User: A glutamate on a helix of the target, an acyl carrier protein from Nocardiopsis, sits against a pair of nanobody lysines. What surrounds it?

Target: MTDSVDGVSELRAWLIEEVARRTATDPRRVDPALPFSALGLTSRGAAELTGALEVHMGRPVPTLLAWQYPSIDTLARHLVTGAHPAAAAGPAPAAGAPAEEPFRR

Starting nanobody, numbered sequentially: QVQLVESGGGSVQAGGSLRLSCAASGSIFVALDMGWYRQAPGKQRELVAAILVDGSIKYADFVKGRFTISRDNAKNTVYLQMNSLKPEDTAVYYCKAKVVFEDDDGEEYDYWGQGTQVTVSS

This is the structural model for those sequences.
């Protein structure tokens, strides 16, 4: 668990490699300031990225973070700089967490 | 929506074994990743084990070969076999699933079980 400038840089580097792998692109061509969609990552790919990121960090990473912080830079900074709710510090949200989403479609 | 139903928790003496199960049910969905997390009093929730959509399996370092995660894809059920349990493993264990609903533009959701207590006595 890292909460320093080195931690943001390290996580950014990991995310660059992971996005490059999932989009079959050269890591040197991945612009960490662009939205994931502009980098060629599908919605399913973004969800899979948060799953891999959870495993990498060893703690929960809500799937919706990739939409709230939709670039490598913003996501990495959020995860390191102390906005780590750990998916609610107490018990997990009720199984109806998507209930706040039935109105999206 | 999706419901996660956990079972298998309880109390056991150090050195004992428990097997946790978590069944995902509900609307038509595709399970991406499933896994187990735990939270002990005064600590942050931490990953125990995950089985990812690509089949890869990850364990936290503290597992040290004592736990085994597995998944029955036909039933959307994940299991955690816990052997050689230690008092330090005492925690509430949560199942988590990341899912996609096929009838909505591939929406992604996180679902958590309510948690099951595991208590390991010395």
């Amino acid at each position: 668990m890292t909460d320093s400038v080195d931690g943001v840089s390290e996580l950014r580097a990991w995310l660059i490699e992971e996005v490059a792998r999932r989009t079959a692109t050269d890591p040197r061509r991945v612009d960490p300031a662009l939205p994931f969609s502009a980098l060629g990552l599908t919605s399913r790919g973004a969800a899979e990225l948060t799953g891999a990121l959870e495993v990498h960090m060893g703690r929960p990473v809500p799937t919706l973070l990739a939409w709230q912080y939709p670039s490598i830079d913003t996501l990495a900074r959020h995860l390191v700089t102390g906005a780590h709710p750990a998916a609610a510090a107490g018990p997990a949200p009720a199984a109806g967490a998507p209930a706040e989403e039935p109105f999206r479609r | 929506q999706v419901q996660l139903v956990e079972s298998g928790g309880g109390s056991v003496q150090a050195g004992g074994s428990l097997r946790l199960s978590c069944a995902a049910s509900g609307s038509i969905f595709v399970a991406l990743d499933m896994g187990w997390y735990r939270q002990a009093p005064g600590k942050q929730r931490e990953l125990v084990a995950a089985i990812l959509v690509d089949g890869s399996i990850k364990y936290a370092d503290f597992v040290k070969g004592r736990f085994t995660i597995s998944r029955d894809n036909a039933k959307n059920t994940v299991y955690l076999q816990m052997n050689s349990l230690k008092p330090e493993d005492t925690a509430v264990y949560y199942c988590k699933a990341k899912v996609v609903f096929e009838d909505d533009d591939g929406e992604e959701y996180d679902y958590w079980g309510q948690g099951t207590q595991v208590t390991v006595s010395s």

Reply: That is Glu54, held by the nanobody's Lys96, Lys98 and Tyr37. The site runs along its helix from Arg44 to Val55, then through a loop to Thr63. Every structure and effect here is predicted, and none rests on measured binding.

User: In the first round, is Asp110 to Glu beneficial, detrimental or neutral?

Reply: Detrimental, by prediction. Asp110 in CDR3 rests on the target's Pro62 and hydrogen-bonds to Thr63, backbone included. Glu gives no reliable pose, perhaps because its extra carbon overshoots those bonds.

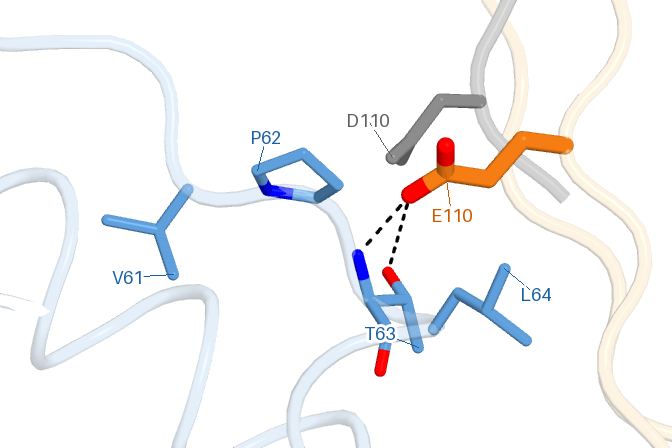
Asp110 to Glu near Pro62 and Thr63, with the old side chain gray, the new orange and target residues blue. Dashes in these pictures mark polar contacts in a single prediction; the description keeps to bonds found in a majority of the models.

User: Do Ala31 to Ile and Val100 to Tyr together compromise recognition?

Reply: No, predicted recognition improves, and both are kept. In CDR3, Val100 only grazes the target's Arg44, whereas the larger Tyr lies against Ser43 and Arg44 in a shifted pose. Position 31 in CDR1 makes no steady contact either way. The ring is a plausible cause, but neither replacement is tested alone.

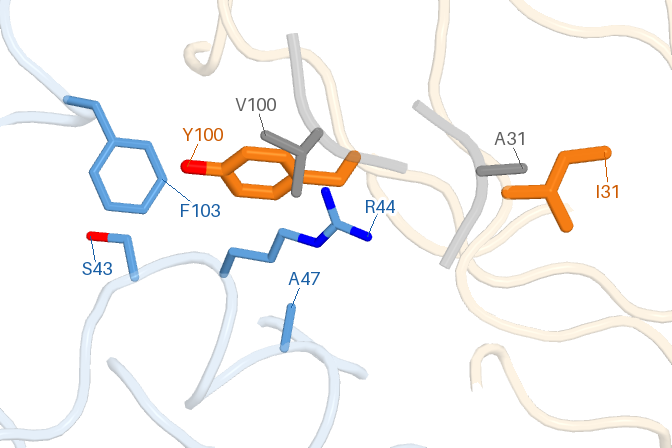
Val100 to Tyr and Ala31 to Ile, with the target's Ser43, Arg44 and Ala47.

User: Does a variant with Leu32 to Val and Asp110 to His hold on more tightly?

Reply: Seemingly not; its predicted grip loosens sharply, with no dependable pose. Leu32 in CDR1 covers the target's Arg44, Ala47 and Glu48. Val has less reach, and His removes the carboxylate beside Thr63, so either could be responsible.

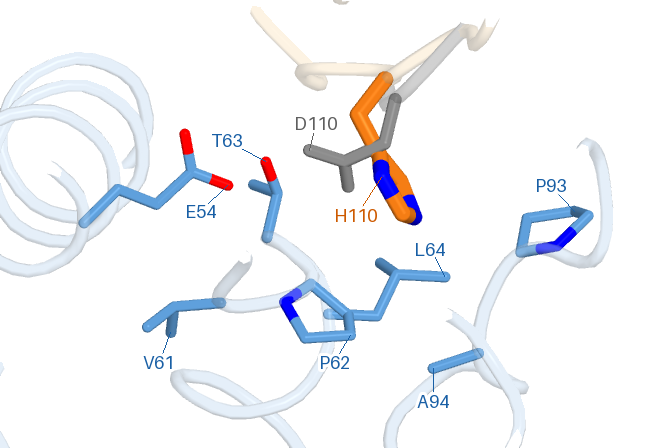
Asp110 to His, overlaid on the earlier pose, near the target's Pro62 and Thr63.

User: How would you label Asp105 to Asn?

Reply: Neutral, as modelled, so it is not kept. Neither side chain settles against the target, which may make this CDR3 charge dispensable.

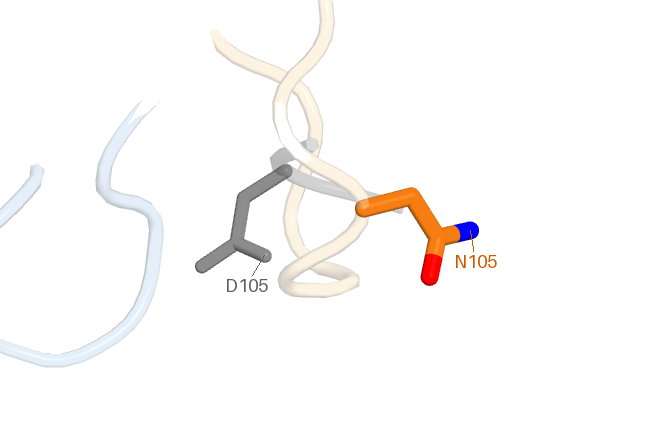
Asp105 to Asn, the old binder overlaid on the new pose, with no target residue nearby.

User: Does Asp104 to Glu impair recognition?

Reply: No, predicted recognition is about the same. The charge is preserved, and neither length of side chain finds a steady partner. Asp stays.

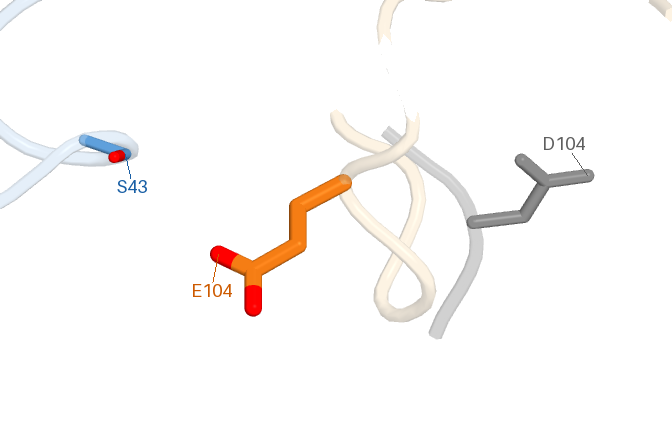
Asp104 to Glu, the old binder overlaid on the new pose, near the target's Ser43.

User: Does Tyr109 to His tighten the hold?

Reply: Seemingly not; the computed grip stays similar. Tyr109 in CDR3 touches the target's Thr63 and Leu64, and the smaller ring keeps only Thr63, suggesting the Leu64 contact adds little. Tyr stays.

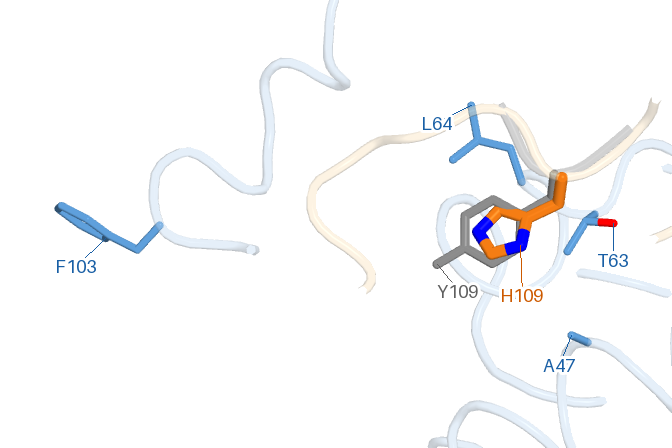
Tyr109 to His beside the target's Thr63 and Leu64.

User: What label fits Leu32 to Met with Asp103 to Tyr?

Reply: Strongly detrimental in the predictions, with no trustworthy pose. Flexible Met may fit the target's Arg44, Ala47 and Glu48 less well than branched Leu. Asp103 in CDR3 has no steady contact, but a bulky Tyr could disturb the loop, so the cause stays open.

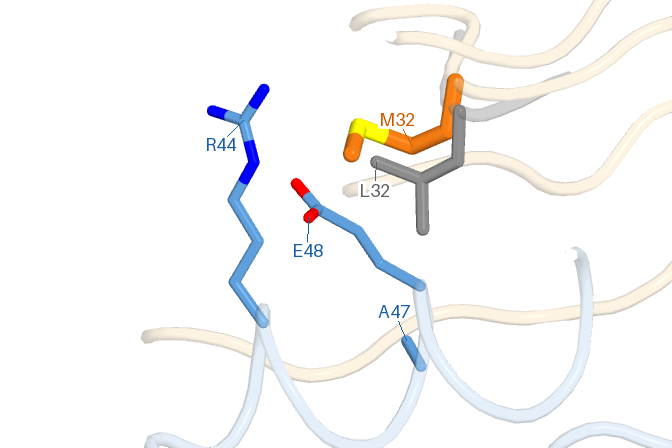
Leu32 to Met, overlaid on the earlier pose, near the target's Arg44, Ala47 and Glu48.

User: Does Tyr100 to Pro compromise recognition?

Reply: Yes, severely, according to the prediction, and no convincing pose emerges. Pro removes the ring lying on the target's Ser43 and Arg44. Since the small Val is tolerated in the starting design, proline's backbone constraint probably contributes too.

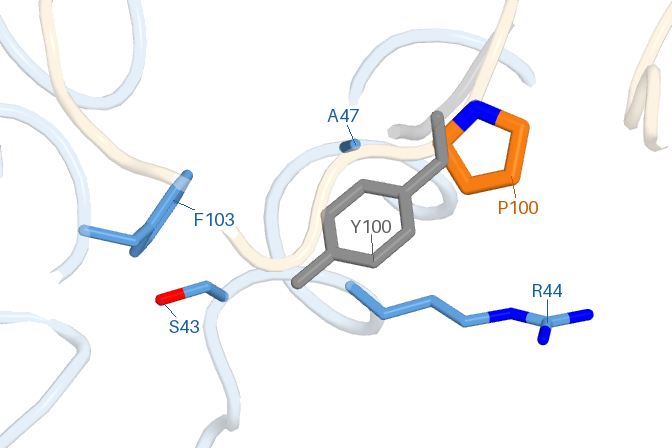
Tyr100 to Pro, overlaid on the earlier pose, near the target's Ser43 and Arg44.

User: Does the Lys58 to Asn variant hold on more tightly?

Reply: Seemingly yes, by prediction, and it becomes the best design so far. Both side chains touch the target's Val55 from CDR2. Elsewhere, the nanobody's Asp33 no longer sits close to the like-charged Glu54, which may help, though its Arg45 loses a hydrogen bond to the target's Ala88.

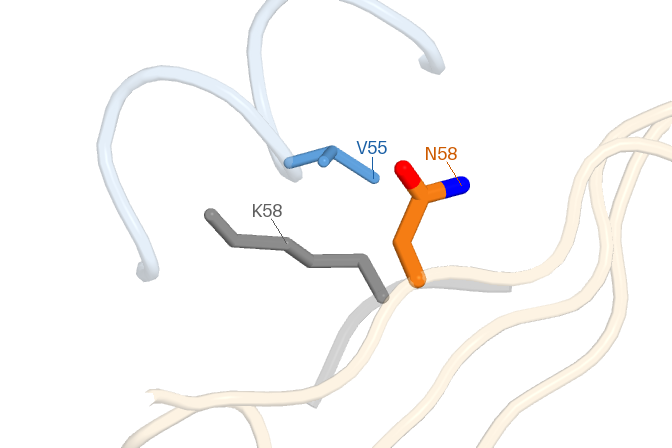
Lys58 to Asn beside the target's Val55.

User: How do you rate Val53 to Leu with Tyr109 to Glu?

Reply: Strongly detrimental, as computed, leaving no reliable pose. Val53 in CDR2 rests on the target's Glu48, where Leu may be too large. Glu109 puts a charge where a ring meets the target's Thr63 and Leu64. Their effects cannot be separated.

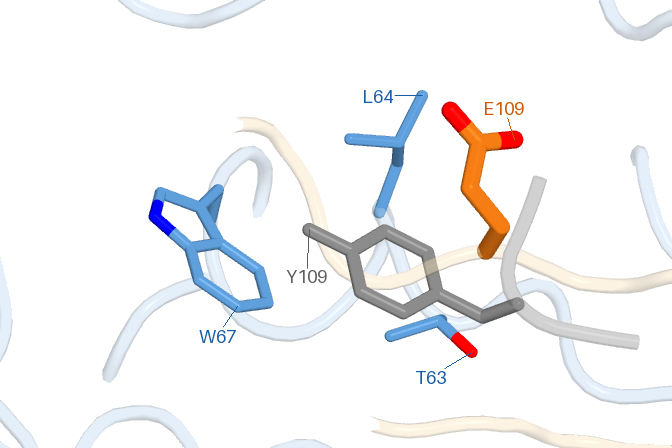
Tyr109 to Glu near the target's Thr63, Leu64 and Trp67.

User: Does Val53 to Phe harm recognition?

Reply: Yes, predicted recognition falls steeply, and the pose becomes uncertain. Compact Val fits against the target's Glu48, where there may be no room for a ring.

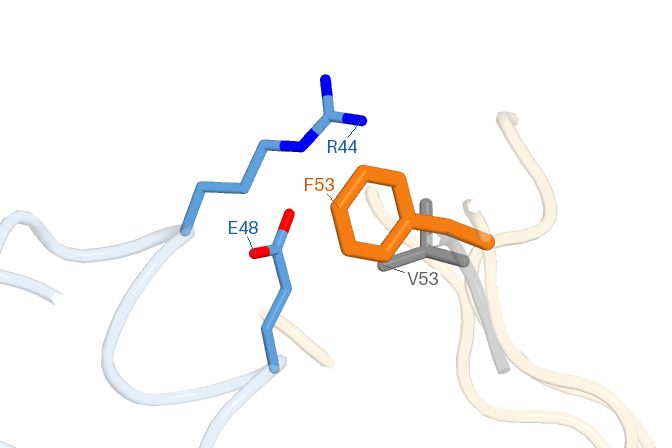
Val53 to Phe, overlaid on the earlier pose, near the target's Arg44 and Glu48.

User: Does Phe101 to Pro strengthen the hold?

Reply: Seemingly yes; the modelled grip improves, and Pro is carried forward. Neither residue touches the target steadily, so contacts do not explain it. Pro might stiffen CDR3 next to Tyr100.

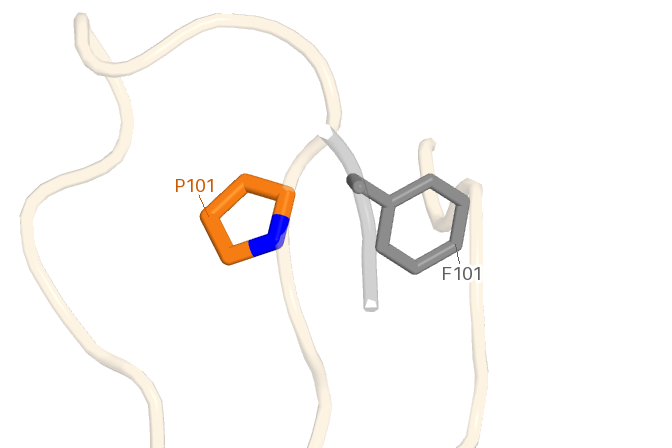
Phe101 to Pro, with no target residue nearby.

User: Which label suits Val53 to Phe with Glu107 to Met?

Reply: Strongly detrimental, by prediction. The nanobody docks differently, with Phe53 away from the target's Glu48 and on a patch including Phe36, Leu41 and Ala66. Position 107 in CDR3 has no steady partner before or after. New contacts evidently need not mean a better design.

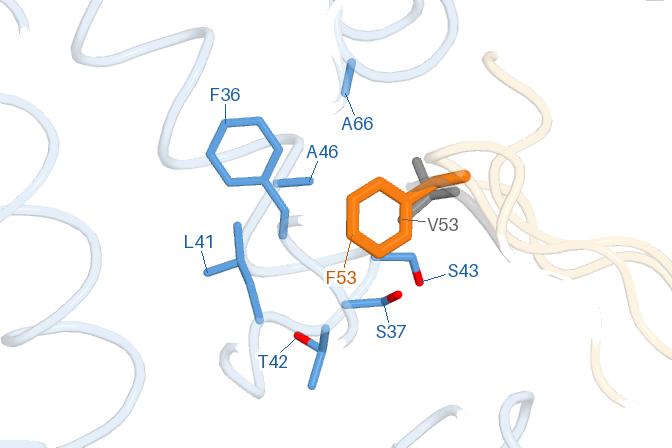
Val53 to Phe, the old binder overlaid on the new pose, near the target's Phe36, Leu41 and Ala66.

User: Does Val53 to Phe alone compromise recognition, now that Pro101 is present?

Reply: Yes, the predicted loss is again large, with no dependable pose. Pro101 does not appear to ease the fit against the target's Glu48.

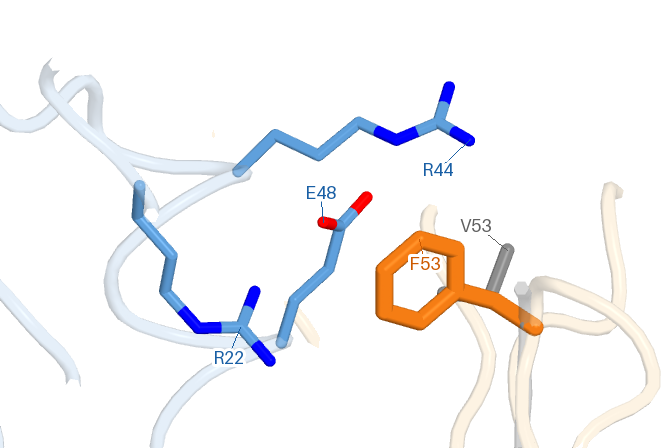
Val53 to Phe, overlaid on the earlier pose, near the target's Arg22, Arg44 and Glu48.

User: Does Glu107 to Met alone give a tighter hold?

Reply: Seemingly not; the expected grip stays similar, so Glu remains. The pose shifts, but neither residue engages the target. This points to Phe53 as the problem in their pairing.

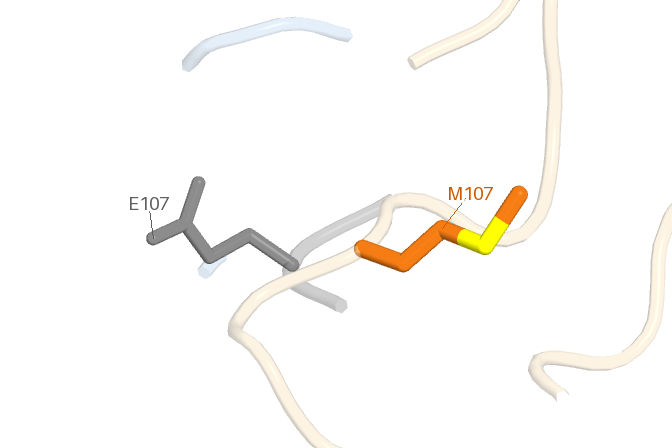
Glu107 to Met, the old binder overlaid on the new pose, with no target residue nearby.

User: Is Gly106 to Val beneficial, detrimental or neutral?

Reply: Neutral, as predicted, and not kept. This CDR3 position makes no steady contact and seems to have room for a side chain.

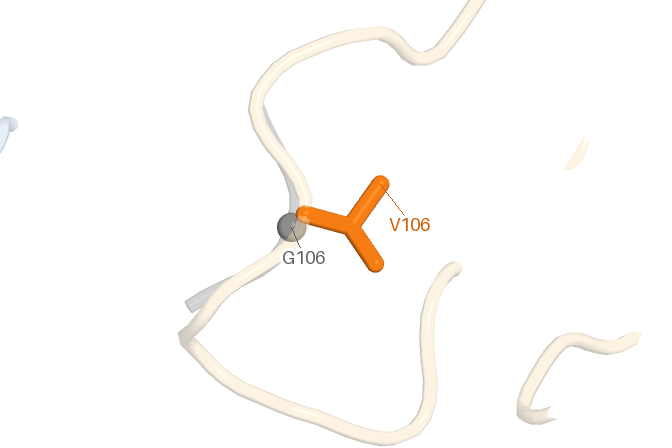
Gly106 to Val, with no target residue nearby.

User: Does Leu52 to Tyr weaken recognition?

Reply: Yes, greatly in the model, which finds no reliable pose. Leu52 in CDR2 lies on the target's Ala52 and Val55, a small nonpolar patch that probably cannot accommodate a long ring with a hydroxyl.

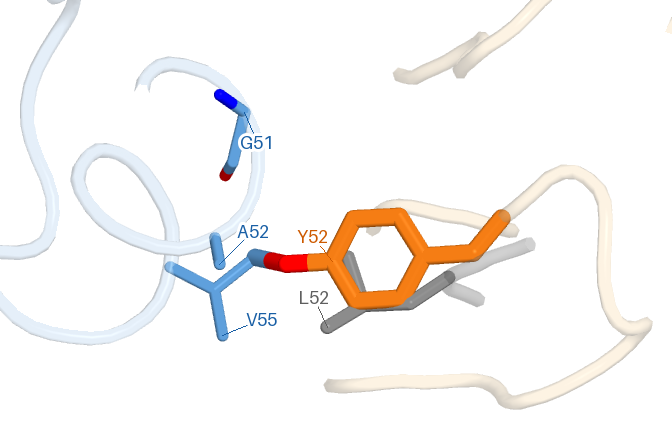
Leu52 to Tyr near the target's Gly51, Ala52 and Val55.

User: Does the Lys98 to Leu variant grip more tightly?

Reply: Seemingly not; its computed grip is far looser, and its pose undetermined. Lys98 in CDR3 lies across the target's Gly51, forms a salt bridge with Glu54, and hydrogen-bonds to Thr50, Thr63 and the Val61 backbone. Leu can supply none of those polar bonds, which likely explains the loss.

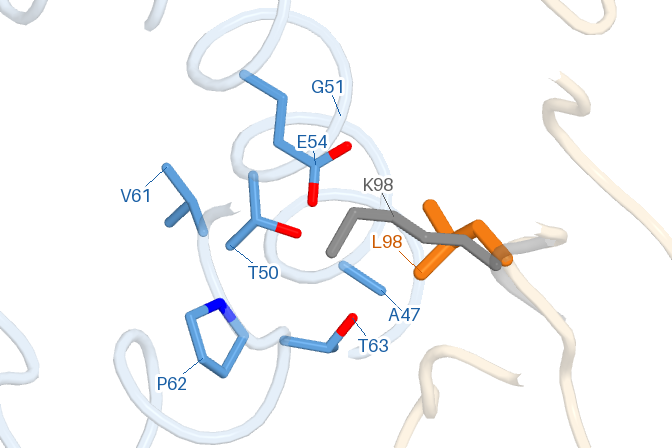
Lys98 to Leu, overlaid on the earlier pose, near the target's Thr50, Glu54, Val61 and Thr63.

User: And the label for Val53 to Phe with Glu108 to Gln?

Reply: Detrimental, by prediction. In a shifted pose, Phe53 still touches the target's Glu48 and also reaches Arg22, while position 108 in CDR3 stays without steady contact. Phe is the likelier cause, given its showing alone.

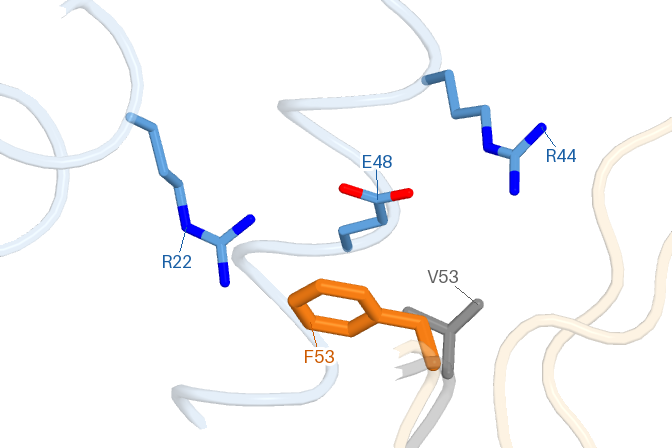
Val53 to Phe near the target's Arg22, Arg44 and Glu48.

User: Which design is best overall?

Reply: The one carrying Ala31 to Ile, Lys58 to Asn, Val100 to Tyr and Phe101 to Pro. It is predicted to be far better than the start, with a moderately confident interface.

Final nanobody: QVQLVESGGGSVQAGGSLRLSCAASGSIFVILDMGWYRQAPGKQRELVAAILVDGSINYADFVKGRFTISRDNAKNTVYLQMNSLKPEDTAVYYCKAKVYPEDDDGEEYDYWGQGTQVTVSS

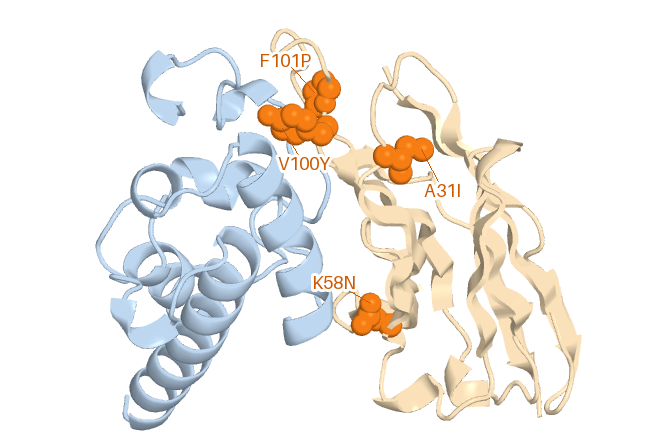
The final complex, target pale blue and nanobody pale orange, with changed side chains as orange spheres.

User: What does this target want from a binder?

Reply: The predictions favor a lysine at 98 to meet the target's Glu54 and its polar neighbors, and a short aspartate at 110 for Thr63. Along the helix they favor modest nonpolar side chains: Leu52 on Ala52 and Val55, Val53 on Glu48, and probably Leu32 on Ala47. The nanobody's Tyr100 covers Ser43 and Arg44, Pro suits position 101, and Asn does better than Lys at 58.

The nanobody's Tyr37, Leu47, Lys96 and Trp112 also contact the region from Glu54 to Pro60, though they go untested. Its positions 104 to 107 tolerate the replacements tried, without gain. The predictions advise against aromatic bulk at 52 or 53, proline at 100, a longer acid at 110, and trading Lys98 for a nonpolar residue.